# Nanobody design notes: DUF1214 domain-containing protein (Pseudomonadota)

The target is a DUF1214 domain-containing protein from Pseudomonadota, possibly one domain of a longer chain. The binder is a nanobody (VHH). All structures here are modelled, and every verdict on binding comes from calculation, not from the bench.

Target: MGALGGEELRPHLASITSRASIHSPEGHRHPLRRGRHPHAGEYKLKVNDVPVGGFWSISVYNADGYFEPNDLNAYSLNNVTAKKDKDCSIEVQFGGCTENSVNCLPIVQGWNYMVRLYRPHKETLDGAWKFPAAMLAK

Starting design: QVKLEESGGGLVQAGGSLRLSCAASGSTSNVFLMGWFRQAPGKEREFVADILLALGSTYYADSVKGRFTIYRDNYKNTVYLQMNSLKPEDTAVYYCNAIDSIFFPNYWGQGTQVTVSS

Predicted starting complex, target first:
């Protein structure tokens, strides 16, 4: 371990980026572009039984890797604060957010997201289990 | 911005105990993980323990398991490290660390010296 930041010095904290995981239903990948304009698309993922030692979160970024200010002041969610469905799964929506939206993170053109996993179990680390990809819904 | 202030270091005999404190102030609402690292002279900084602030879940380096306990106070983002059964090899500068879920910054305290004499 080098003398880097606290994330890099913690073997029990892992990060997964979304750049290879954003898909449309037709199989097209949308090019990530630099931009500040709201994205018209709406994406969803649903996850259940994430194999971690208690915590995971999703944070959304603009094309430059920064949070983009939005009227909902919504930048991230995690398994503690997210609303669960009856089967204990969590559905996350990216884009198309209103004040009444549940588990919704606004997005801009060129967006990406990062999943952070605290104490990921072995199957996450070796790839036997994968965090679901965000899929275009509209 | 988050500011971290450590306290509680000092000189203690082997087998003794110390409690370190780290108080976080400023824009702390999105800090989700706080913990401790240490750096002995001539060595790299190493992980000691951390705690998920919302859930209270903890994780320890193997070298301190069973001797050190990390916990949080309901007093606005303060974490503590109770260090028992101290050994000379625990001698180091102990640094508080915090991670923010919004902006990815790592925040570090200035460090507090712990010296364990034989």
């Amino acid at each position: 371990m080098g003398a880097l930041g606290g994330e890099e010095l913690r073997p029990h904290l892992a990060s997964i980026t979304s750049r290879a995981s954003i898909h449309s239903p037709e199989g097209h990948r949308h090019p990530l572009r630099r931009g500040r304009h709201p994205h018209a698309g709406e994406y969803k993922l649903k996850v259940n039984d994430v194999p971690v030692g208690g915590f995971w979160s999703i944070s959304v970024y603009n094309a430059d890797g920064y949070f983009e200010p939005n009227d909902l002041n919504a930048y991230s969610l995690n398994n503690v604060t997210a609303k669960k469905d009856k089967d204990c799964s969590i559905e996350v929506q990216f884009g198309g957010c209103t004040e009444n939206s549940v588990n919704c993170l606004p997005i801009v053109q060129g967006w990406n997201y990062m999943v952070r996993l605290y104490r990921p179990h072995k199957e996450t680390l070796d790839g036997a289990w994968k965090f679901p990809a965000a899929m275009l819904a509209k | 911005q988050v500011k971290l202030e450590e306290s509680g270091g000092g000189l203690v005999q082997a087998g003794g105990s110390l409690r370190l404190s780290c108080a976080a102030s400023g824009s702390t609402s999105n800090v989700f993980l706080m913990g401790w690292f240490r750096q002995a002279p001539g060595k790299e900084r190493e992980f000691v323990a951390d705690i998920l602030l919302a859930l209270g879940s903890t994780y320890y380096a193997d070298s301190v398991k069973g001797r050190f306990t990390i916990y949080r106070d309901n007093y606005k983002n303060t974490v503590y490290l109770q260090m028992n059964s101290l050994k000379p090899e625990d001698t180091a500068v102990y640094y508080c660390n915090a991670i923010d879920s919004i902006f990815f910054p790592n925040y570090w305290g200035q460090g507090t010296q712990v010296t364990v004499s034989s």

The starting nanobody sits over the target's L9-H12 loop and nearby strand residues, including F55 and R116-Y118. Binder D50 is the polar centre: it forms a salt bridge with target R10 and hydrogen bonds with H12 and Y118. Around it, binder L33, L52 and L55 supply greasy contacts, Y59 covers H12 and R119, and framework F37 and F47 lie against the loop. CDR3 reaches further out, with I102 and F103 on F67 and F104 on Y61, M114 and R116. Each candidate below is built on the best design so far.

1. This candidate combines F32->L, D50->L and I99->M. In the starting design, F32 lies against target F55, D50 holds R10, H12 and Y118, and I99 touches E7. Predicted binding is reduced by a wide margin, and the starting design stays the best so far. The model finds no dependable placement, so new contacts can't be read. A likely factor is that leucine at 50 cannot pair its charge with R10, though the three swaps are not separated.

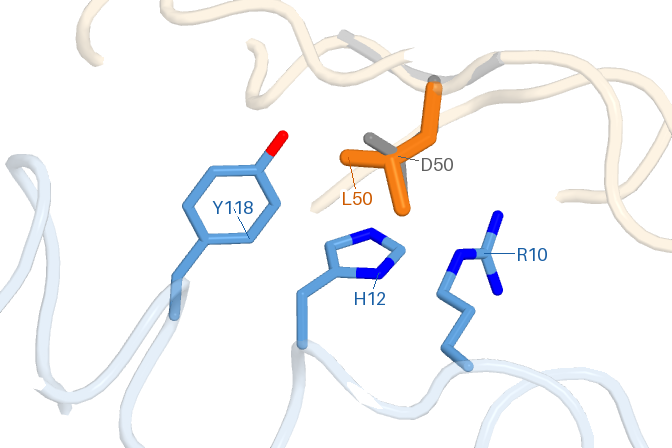
D50->L, with target R10, H12 and Y118, the variant laid onto the earlier design's pose; old side chain gray, new one orange, target residues blue. In every panel, a dashed line is a polar contact in that particular model; some don't hold up in repeat predictions, and the text doesn't count them.

2. Here the swaps are L33->A and N106->E. L33 rests on target R10 and Y118, while N106 touches G5 and its side chain hydrogen-bonds to the backbone of G6. The pair is computed to be strongly unfavorable, and the best design so far is unchanged. Its docked position is too uncertain to describe. Glutamate brings a negative charge close to target E7, which may repel it, but L33->A changes at the same time.

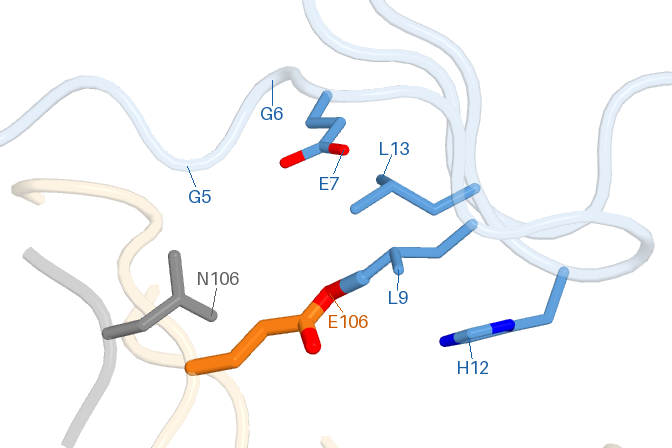
N106->E, with target G5, G6, E7, L9, H12 and L13.

3. L33->A appears again, now with I99->R. The old residues touch target R10 and Y118 (L33) and E7 (I99). The calculation strongly disfavors this candidate, which is not carried forward. Again the binder has no reliable placement. Arginine could in principle attract E7, so charge at that contact does not account for the result, and the cause stays open.

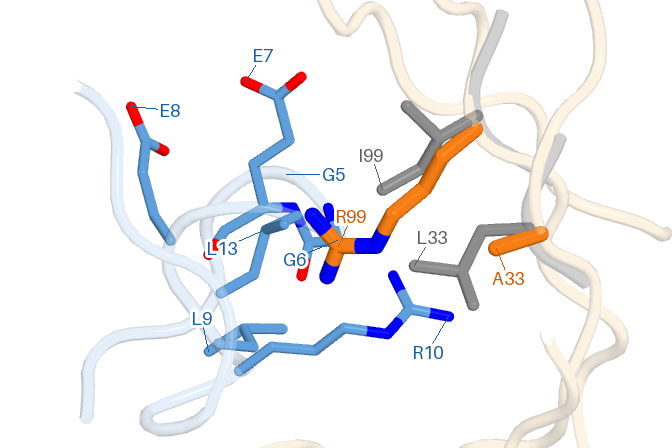
I99->R and L33->A, with target G5, G6, E7, E8, L9, R10 and L13, the variant laid onto the earlier design's pose.

4. The swaps are F32->S, at the residue facing target F55, and F104->Y, at the CDR3 residue against Y61, M114 and R116. Predicted binding falls far below that of the best design so far, which is kept. No trustworthy interface emerges. One swap removes a ring and the other only adds a hydroxyl, but nothing here shows which matters.

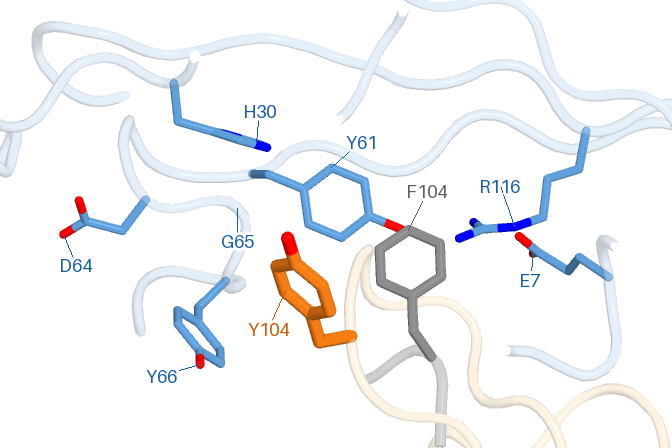
F104->Y, with target E7, H30, Y61, D64, G65, Y66 and R116.

5. Three swaps come together: G35->M, Y59->R and I99->L. G35 only grazes target R10, Y59 lies on H12 and R119, and I99 meets E7. The set is computed to be highly unfavorable, and the starting design still leads. The modelled complex is too uncertain to give contacts. Arginine at 59 would put positive charge beside target R119, a plausible source of repulsion, though its partners may contribute.

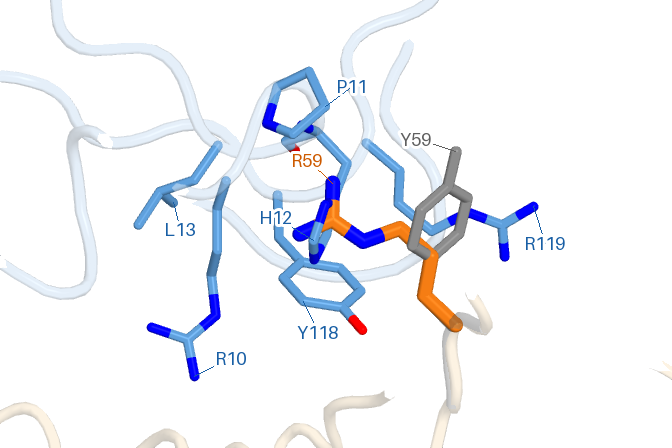
Y59->R, with target R10, P11, H12, L13, Y118 and R119, the variant laid onto the earlier design's pose.

6. This candidate changes CDR3 with S101->L, I102->N and N106->Y. S101 makes only slight contact with target S59, Y61, F67 and S76; I102 sits on F67; N106 touches G5 and bonds to the backbone of G6. Predicted binding is improved, so all three swaps are carried forward. The L101 backbone now hydrogen-bonds to Y61, the N102 side chain bonds to the backbone of F67, and Y106 stays on G5. I99 gains R10, while F32, F103 and F104 lose contacts. The new hydrogen bonds may outweigh those losses.

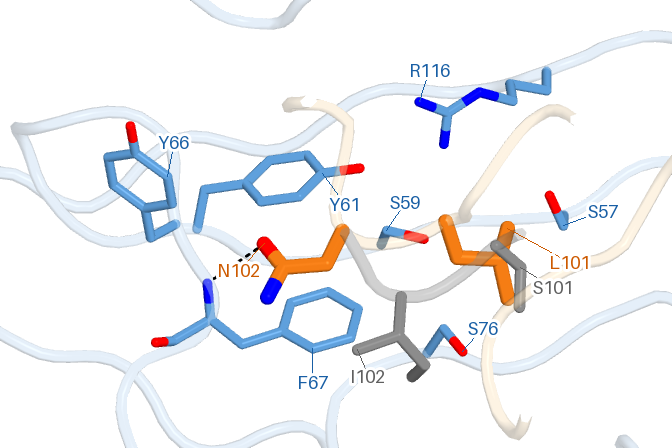
S101->L and I102->N, with target S57, S59, Y61, Y66, F67, S76 and R116.

7. The swaps are L101->I, N102->D and F103->D. In the best design so far, L101 bonds to target Y61 through its backbone, N102 holds F67, and F103 skims Y61 and M114. Predicted binding is reduced, and the design from candidate 6 stays in place. The binder shifts: I101 meets F55 and N78 and bonds to S76 through its backbone, D102 bonds to S76, and D103 comes near R116. L55 loses F55 and V80. With gains and losses mixed, the contacts don't explain the drop.

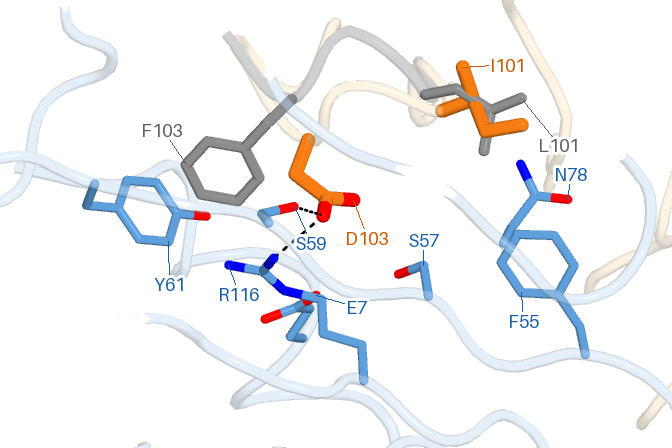
L101->I and F103->D, with target E7, F55, S57, S59, Y61, N78 and R116, the old binder laid onto the new pose.

8. Now F32->G, L52->N and L55->G are tried together. F32 lies on target R116, L52 on F55 and Y118, and L55 on F55 and V80. The calculation favors this candidate, which becomes the best design so far. The binder shifts again. G32 only brushes F55, N52 keeps F55 and Y118, and G55 has no lasting contact, while L33 gains F55 and A54 gains V80. Less bulk may permit the new placement, but the contacts alone don't prove it.

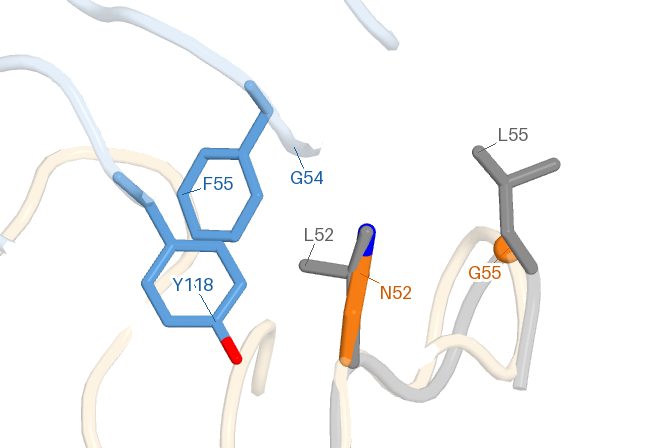
L52->N and L55->G, with target G54, F55 and Y118, the old binder laid onto the new pose.

9. L33->A is tested alone, at a residue lying on target F55 and Y118. Predicted binding is improved, and the swap is kept. A33 still touches both residues; Y59 gains P11 and L101 gains N78, while N52 loses F55 and A54 loses V80. The smaller side chain probably suits this placement better. So L33->A cannot simply be blamed for candidates 2 and 3, which were built on a different pose.

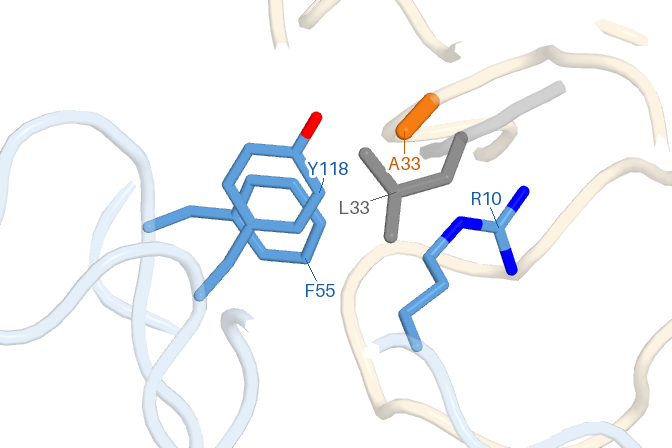
L33->A, with target R10, F55 and Y118.

10. This candidate pairs N52->H with T58->P. N52 rests on target Y118, and the T58 backbone hydrogen-bonds to R119. The pair is computed to be favorable, and both swaps are carried forward. H52 now covers G54, F55 and Y118, while P58 merely grazes R119 and A33 loses F55. The aromatic ring of histidine probably suits F55 and Y118, although T58->P is not tested apart.

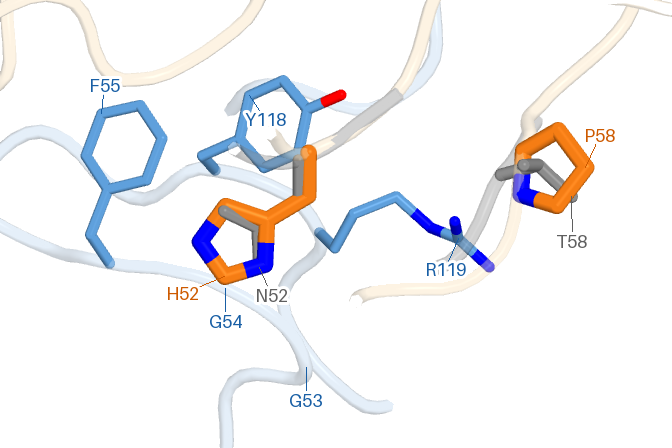
N52->H and T58->P, with target G53, G54, F55, Y118 and R119.

11. L101->I is a single swap at a residue on target F55, N78 and V80. Predicted binding is essentially unchanged, so leucine is retained. I101 keeps N78 and V80 but gives up F55, and Y106 gains E7. The two side chains are alike in size and greasiness, which fits the near tie.

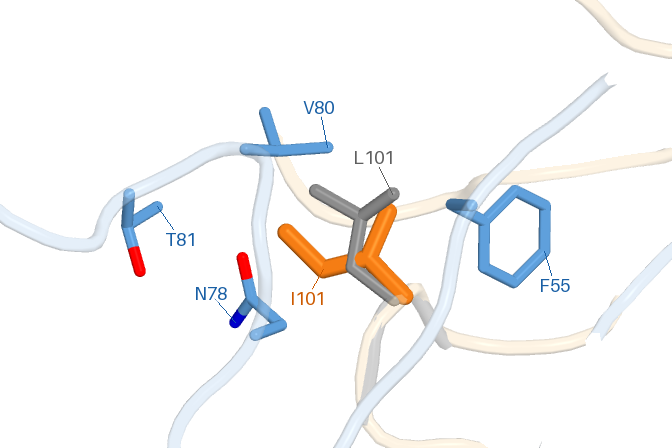
L101->I, with target F55, N78, V80 and T81.

12. The swaps are I51->V, H52->N and F103->V. I51 barely meets target Y118, H52 covers G54, F55 and Y118, and F103 is buried among L13, F55, W56, S57, R116, L117 and Y118. Predicted binding drops sharply, and the design from candidate 10 remains the best so far. N52 keeps only F55, V103 loses L13, S57 and L117, and D50 gains a salt bridge with R119 but no longer packs on H12 and Y118. Valine is probably too small to fill phenylalanine's place, though the swaps are not isolated.

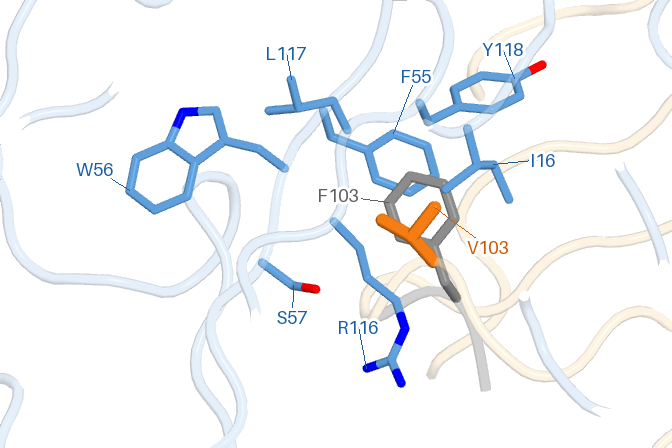
F103->V, with target I16, F55, W56, S57, R116, L117 and Y118.

13. L101->R comes with Y106->H. L101 lies on target F55, N78 and V80; Y106 has only light contact with E8, R10 and L13. The calculation disfavors the pair heavily, and neither swap is kept. R101 still reaches F55 and V80 but not N78, H106 stays marginal, and Y59 loses R119. A charged side chain probably pays a cost beside greasy F55 and V80.

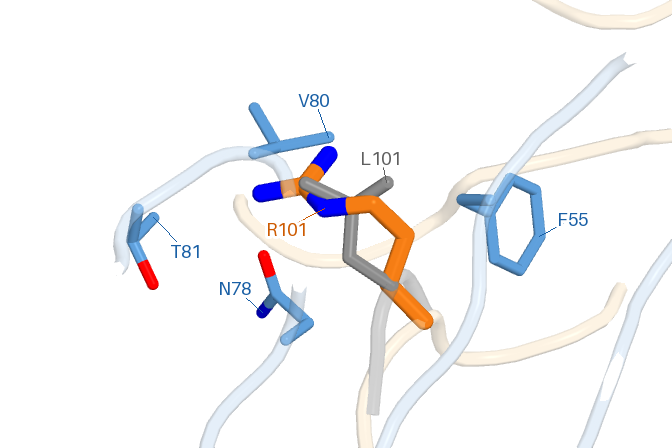
L101->R, with target F55, N78, V80 and T81.

14. Here G32->S, D50->Y and F104->Y are combined. G32 brushes target F55, D50 holds R10, H12 and Y118, and F104 has no steady contact. Predicted binding is greatly reduced, and the best design so far stands. The model gives no clear interface to inspect. Tyrosine lacks the negative charge that pairs with R10, the likeliest reason, though the swaps are tested only together.

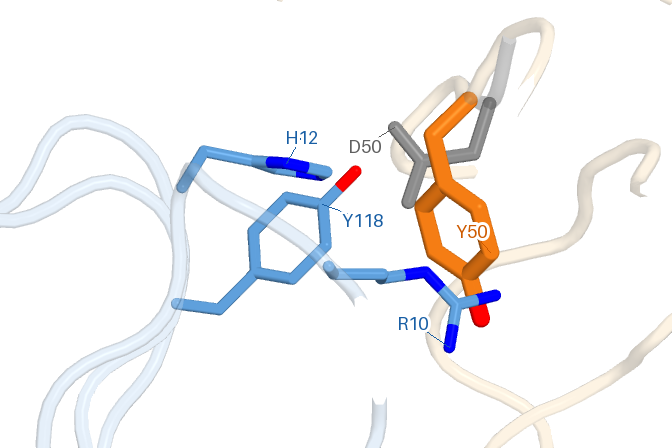
D50->Y, with target R10, H12 and Y118, the variant laid onto the earlier design's pose.

15. The swaps are H52->L, L101->S and N102->I. H52 covers target G54, F55 and Y118; L101 sits on F55, N78 and V80; N102 touches S76 and hydrogen-bonds to N78. The set is computed to be far less favorable, and none of it is kept. The binder shifts. L52 holds its contacts and adds R119, S101 bonds to N78 but loses V80, and I102 packs on N78. Small, polar serine probably covers the greasy patch less well, but the shares of blame are unknown.

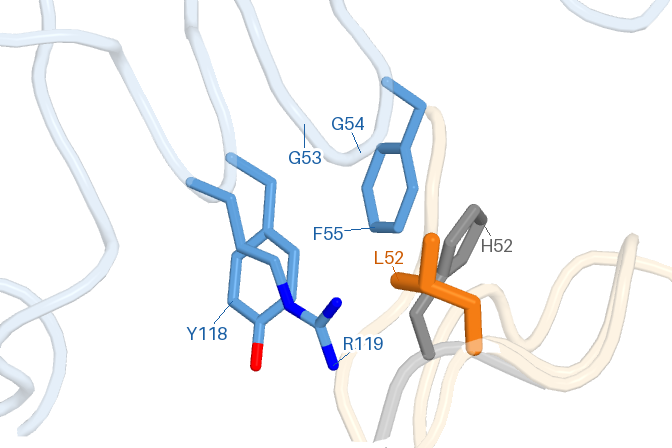
H52->L, with target G53, G54, F55, Y118 and R119.

The best design overall is candidate 10, with predicted binding far better than the start.

Final design: QVKLEESGGGLVQAGGSLRLSCAASGSTSNVGAMGWFRQAPGKEREFVADIHLAGGSPYYADSVKGRFTIYRDNYKNTVYLQMNSLKPEDTAVYYCNAIDLNFFPYYWGQGTQVTVSS

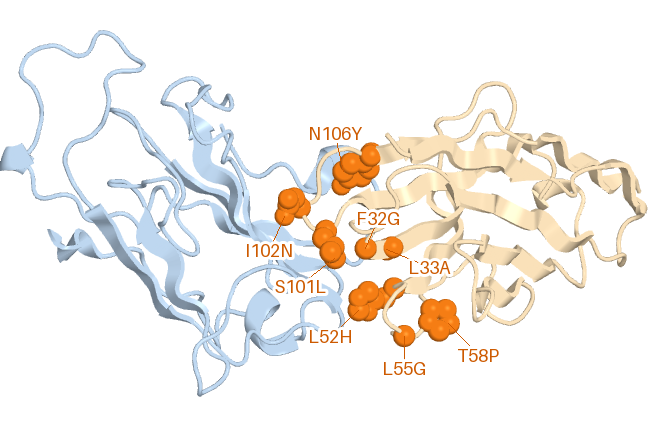
The whole final complex, target pale blue and binder pale orange, with side chains that differ from the start as orange spheres.

What this target wants from a binder

The predictions favor an acidic residue at binder position 50, facing target R10, H12 and Y118; both uncharged replacements, leucine and tyrosine, came in candidates that fell far behind. At 103, a large aromatic suits the final pocket around F55, W56 and Y118, and the candidates with aspartate or valine there did worse. Position 101 wants a greasy, medium-sized side chain against F55, N78 and V80: leucine and isoleucine are nearly equal, while arginine and serine appear only in losing sets. Position 33 favors small alanine in the later pose, the clearest single-swap gain. Histidine at 52 looks well matched to F55 and Y118, and asparagine at 102 can bond to N78, but both rest on combined swaps. Tyrosine at 59 covers P11, H12 and R119, where added positive charge is best avoided. Glycine at 32 and 55 belongs to a favorable set, though neither is proven alone.